Antibody Fv designs against the cyanophage Pam3 baseplate plug gp18 domain-containing protein

Target sequence: MIYITVPDENDSLSQITINETDYNIRFTYNECYDYWSFGLYNSDEEPVVAMTRIVPNFPLFHFYSGGSLPDGVFGCISDTEKVGREAFNEGTAEFVFIPSDEMDE

Starting Fv, numbered sequentially along each chain: VH: EVQLVESGGGLVQPGGSLRLSCAASGFKLNSYIMHWVRKAPGKGLEWVARIIVILDYPRYADSVKGRFTISADTSKNTAYLQMNSLRAEDTAVYYCSRQDLLSSSQLDYWGQGTLVTVSS VL: DIQMTQSPSSLSASVGDRVTITCRASQDIDDYLAWYQEKPGKAPKLLIYSADNLESGVPSRFSGSRSGTDFTLTISSLQPEDFATYYCQQTFFYKFTFGQGTKVEIK

All structures and binding effects here come from computation rather than measurement.

The first design makes the edit VH L55F in CDR-H2, where the leucine rests against target M1 and I98. The predicted grip on the target stays about as it was. Phenylalanine touches the same two residues, so the extra bulk seems to fit without adding anything. The edit is not kept.

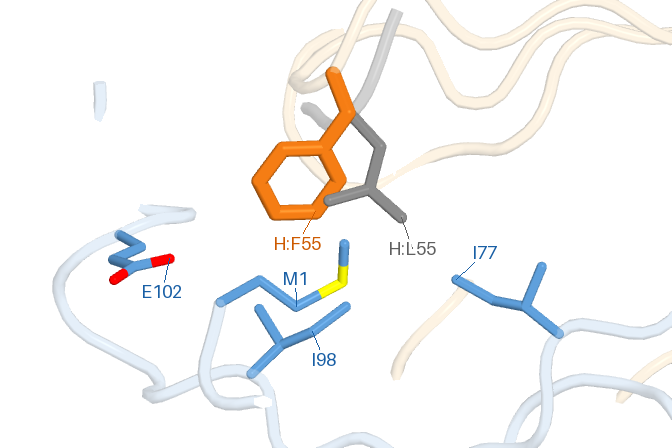
VH L55F near target M1, I77, I98 and E102, with the old side chain in gray, the new one in orange and target residues in blue. In every panel, a dashed line is a polar contact in that particular model; the description keeps to bonds found in a majority of the models.

VH I52K replaces a CDR-H2 isoleucine that lies against target F58. This variant is predicted to bind far worse, and no reliable pose emerges. The likely cause is a charge placed where a nonpolar side chain covers an aromatic ring. I52 stays.

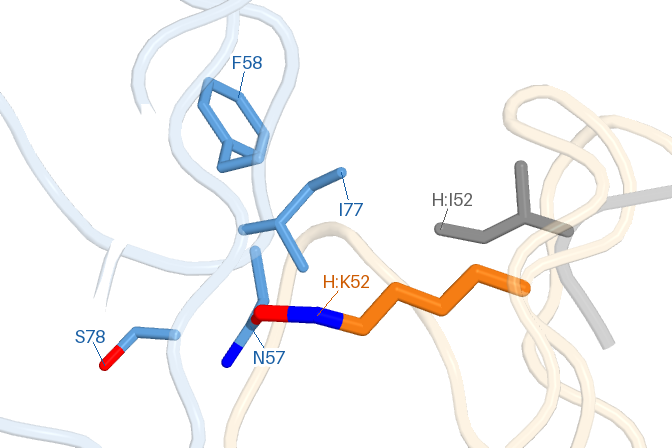
VH I52K near target N57, F58, I77 and S78.

VL F93K changes a CDR-L3 phenylalanine that touches target P56, D79, T80 and E81. The modelled interface is much weaker than that of the starting design, and the complex cannot be placed with confidence. Lysine might seem to suit the two acidic residues, but burying its charge near P56 may cost more than it returns. The edit is dropped.

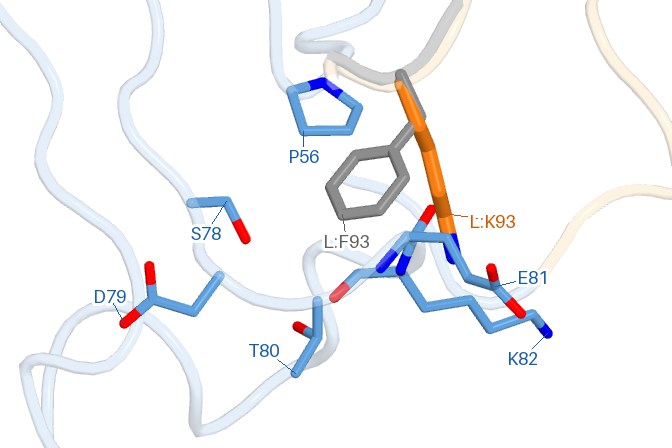
VL F93K laid onto the earlier design's pose, near target P56, D79, T80 and E81.

The next design combines VH Y57W with VL Y32W/F93T. VH Y57 touches target I77, VL Y32 in CDR-L1 touches V55, and VL F93 has the contacts just described. Together the edits produce tighter predicted binding, and all three are carried forward. VH W57 spans target F58, I77 and S78, VL W32 lies against L60, F61 and H62, and VL T93 only grazes N57. VH L55 also reaches F58 and I77, while VL gives up hydrogen bonds to E81 and N57 and a salt bridge to R53. Broader aromatic packing plausibly outweighs those losses, though no single edit can take the credit.

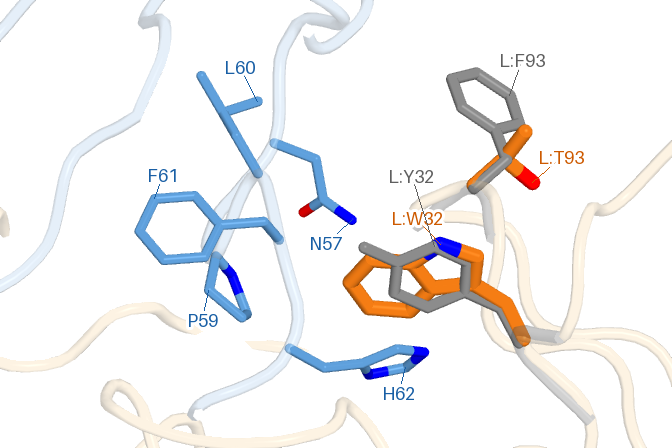
VL Y32W/F93T near target N57, P59, L60, F61 and H62, with the old binder laid onto the new pose.

VH L102F alters a CDR-H3 leucine that sits against target G72, V73 and M103. The predicted grip loosens sharply, leaving no dependable pose. A rigid ring may be too bulky for this spot between strand and helix. Leucine is retained.

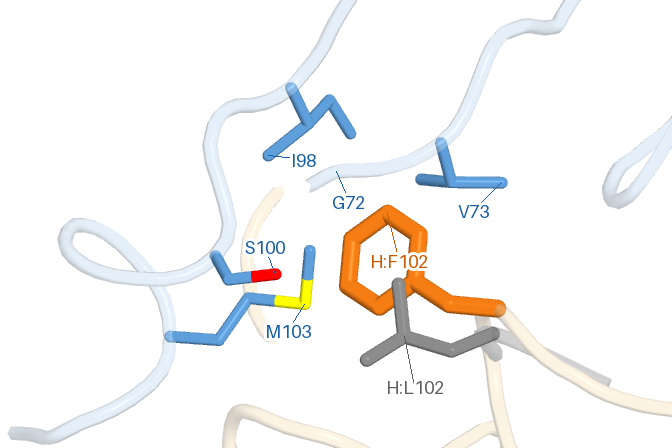
VH L102F laid onto the earlier design's pose, near target G72, V73, S100 and M103.

VL F96G removes a CDR-L3 ring that has no steady contact with the target. The variant is predicted to bind better and becomes the best design so far. Glycine makes no steady contact either, but VL D28 gains packing and a backbone hydrogen bond with target R53, and VH L102 trades V73 for S100. The benefit is presumably indirect, perhaps from letting the loops settle differently.

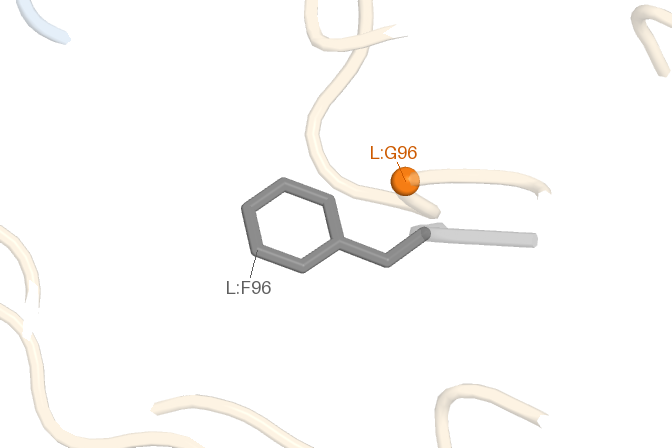
VL F96G, with no target residue close enough to be drawn.

VH N30R replaces a CDR-H1 asparagine that hydrogen-bonds to the backbone of target E105. Its predicted interface is about equal to that of the best design so far. Arginine bonds to the backbone of E102 instead and leans on M103 and E105. This looks like an even exchange at the target's C-terminal end, and it is not adopted.

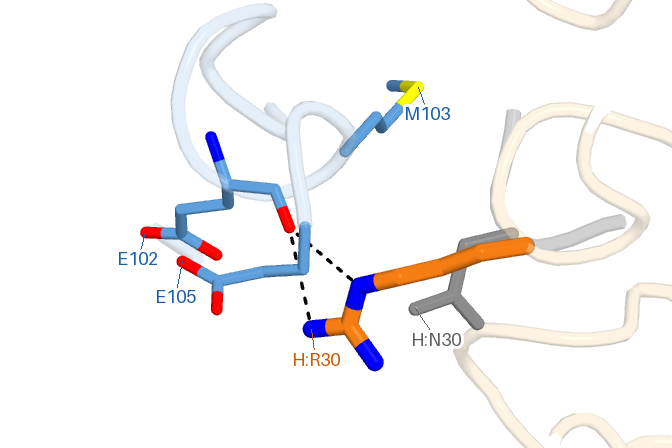
VH N30R near target E102, M103 and E105.

VH L102M changes the leucine that now touches target G72, S100 and M103. It produces roughly equivalent predicted binding. Methionine keeps all three contacts, which suggests that a flexible nonpolar chain of about leucine's size fits where phenylalanine does not. L102 stays.

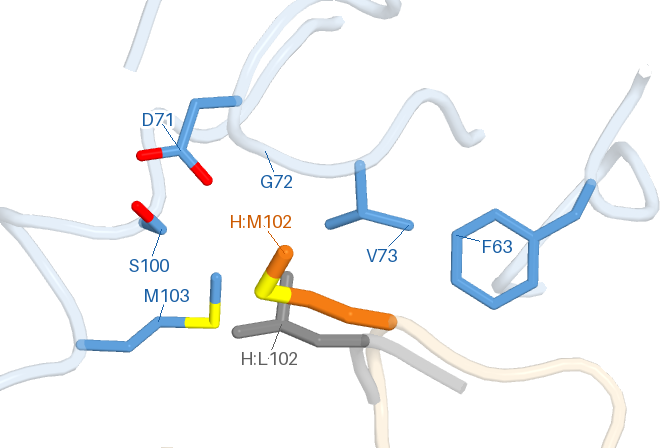
VH L102M near target G72, V73, S100 and M103.

VL D28Q removes the charge from a CDR-L1 aspartate that meets target R53 through a salt bridge, packing and a backbone hydrogen bond. The computed grip is essentially unchanged. Only the backbone bond survives, so the salt bridge seems to contribute little, as is common for charge pairs open to water. The edit is set aside.

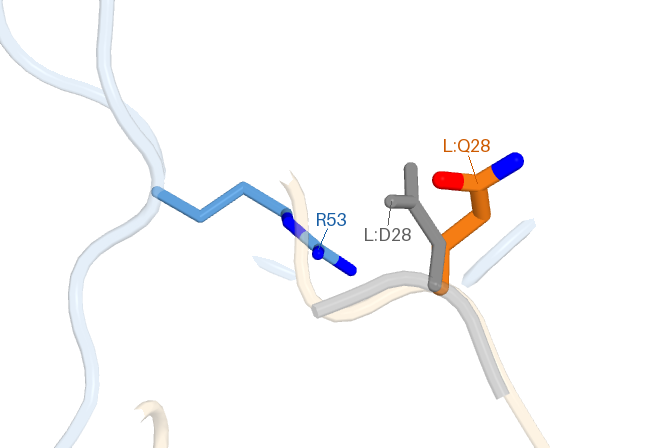
VL D28Q beside target R53.

Another design joins VH L102P with VL I29L/Y94R. VH L102 touches target G72, S100 and M103, VL I29 brushes R53, and VL Y94 both packs against E81 and hydrogen-bonds to it. The variant is predicted to bind far worse and yields no trustworthy pose. Proline could distort CDR-H3, and losing the tyrosine could weaken the hold on E81, but the effects cannot be separated. None of the edits is kept.

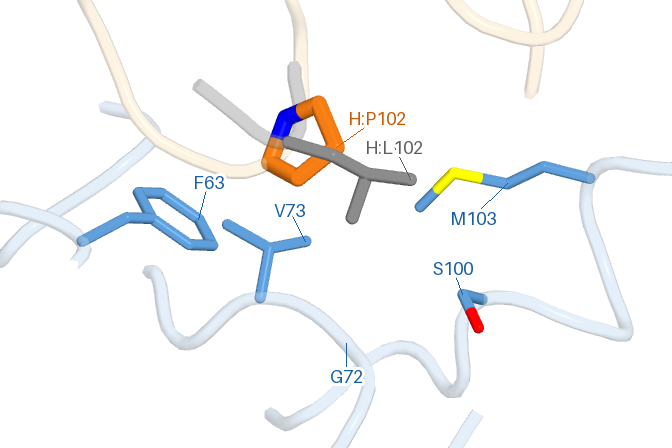
VH L102P laid onto the earlier design's pose, near target G72, V73, S100 and M103.

VH S31F enlarges a CDR-H1 serine that touches target M103. The modelled interface is about as good as that of the best design so far. The ring reaches both M103 and D104, and VH K28 gains a salt bridge to D104. However, VH I54 leaves I98 and VL F92 loses a backbone bond to N57, so gains and losses may cancel. Serine remains.

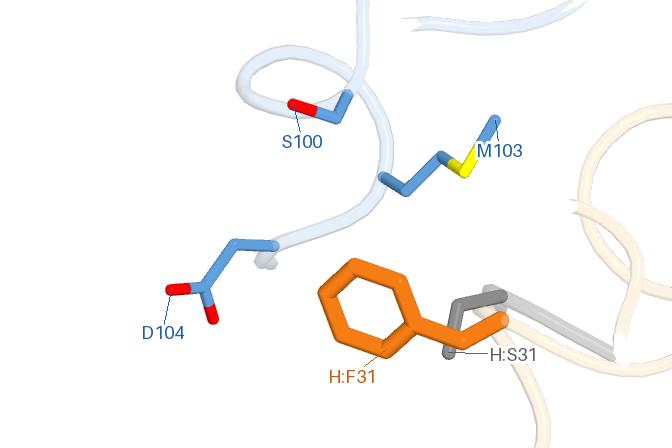
VH S31F near target S100, M103 and D104.

VL T93Y puts a ring back in place of the threonine that grazes target N57. Compared with the best design so far, it produces much looser predicted binding. Tyrosine packs against P56 and E81 and bonds to the E81 backbone, but neighboring VL Y94 loses both its contacts with E81. A large residue at 93 apparently displaces a more useful one in this pose, so T93 stays.

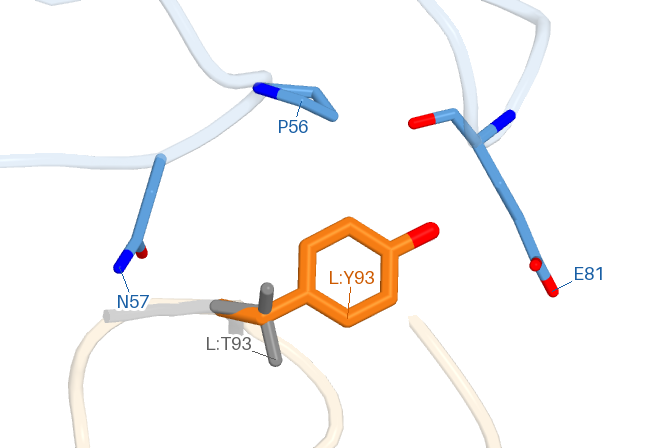
VL T93Y near target P56, N57 and E81.

The next design carries VH L55V/L102A and VL S50Q. VH L55 covers target M1, F58, I77 and I98, VH L102 touches G72, S100 and M103, and VL S50 in CDR-L2 hydrogen-bonds to H62. The predicted grip loosens greatly. Valine holds only M1 and alanine only M103, while glutamine keeps the H62 bond and adds packing. Lost nonpolar contact is the likeliest cause, though the edits are not tested separately. All three are discarded.

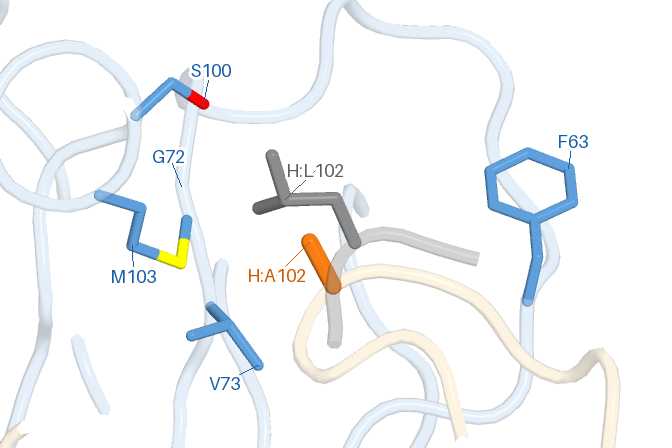
VH L102A near target G72, V73, S100 and M103.

VL K95R swaps a CDR-L3 lysine that forms a salt bridge with target E81. The variant is predicted to bind better and becomes the best design so far. Arginine makes the same bridge, so the contacts alone do not explain the gain. Its guanidinium group may meet the carboxylate with better geometry.

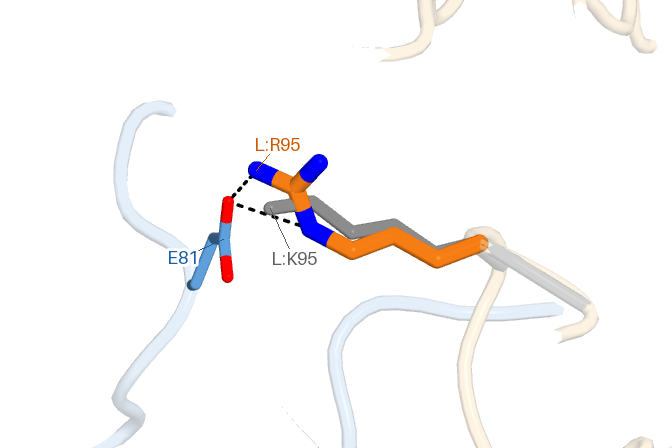
VL K95R beside target E81.

VL T91D changes a CDR-L3 threonine in only faint contact with target N57. The computed interface is far weaker than that of the best design so far. Position 91 gains a backbone hydrogen bond to N57, as VH R50 gains a bond to the same residue, while VL D28 loses its backbone bond to R53. These changes hardly account for the drop, which may reflect a partly buried charge. T91 is retained.

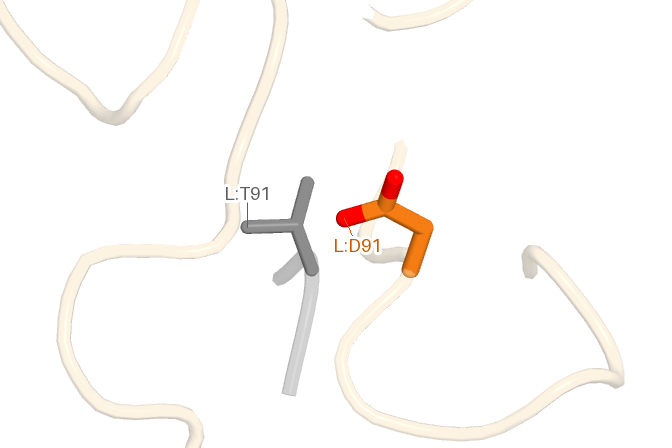
VL T91D, with no target residue close enough to be drawn.

VH N30R/S105D is combined with VL D30E. VH N30 now touches target M103, VH S105 in CDR-H3 has no steady contact, and VL D30 brushes R53. The combination produces much looser predicted binding. VH R30 forms a salt bridge with E105 and VL E30 forms one with R53, but VH L102 leaves S100 and VL W32 leaves P59. VH D105 still has no steady contact. Since N30R alone is neutral in an earlier design, suspicion falls on the other two edits or on the combination. None is carried forward.

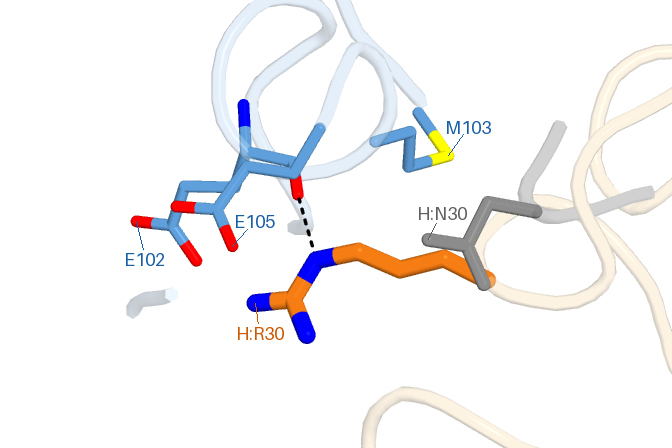
VH N30R near target E102, M103 and E105.

The best design overall carries VH Y57W and VL Y32W/F93T/K95R/F96G. It has a confidently modelled interface and is predicted to bind far better than the starting Fv.

Final sequence: VH: EVQLVESGGGLVQPGGSLRLSCAASGFKLNSYIMHWVRKAPGKGLEWVARIIVILDWPRYADSVKGRFTISADTSKNTAYLQMNSLRAEDTAVYYCSRQDLLSSSQLDYWGQGTLVTVSS VL: DIQMTQSPSSLSASVGDRVTITCRASQDIDDWLAWYQEKPGKAPKLLIYSADNLESGVPSRFSGSRSGTDFTLTISSLQPEDFATYYCQQTFTYRGTFGQGTKVEIK

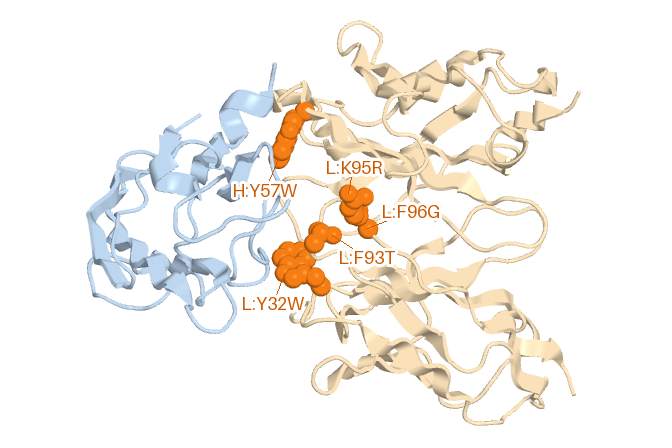
The whole final complex, with the target in pale blue, the binder in pale orange and side chains that differ from the start as orange spheres.

The predictions favor broad nonpolar cover of target F58, I77, I98 and M103, supplied by VH I52, I54, L55, W57, L101 and L102. VH 52 appears to need an uncharged side chain, VH 55 a large hydrophobic one, and VH 102 leucine or methionine rather than a rigid ring. The favored design also lays VL W32 along target P59 to H62, with VL D31 and S50 hydrogen-bonding to H62. At target E81, the predictions favor VL Y94 and R95, with a small residue at VL 93 and glycine at VL 96.

They disfavor lysine at VH 52 or VL 93, tyrosine at VL 93 and aspartate at VL 91, as well as a design that shrinks both VH 55 and 102. Extra contacts from CDR-H1 to the target's C-terminal end bring no predicted gain, and the salt bridge to target R53 appears dispensable.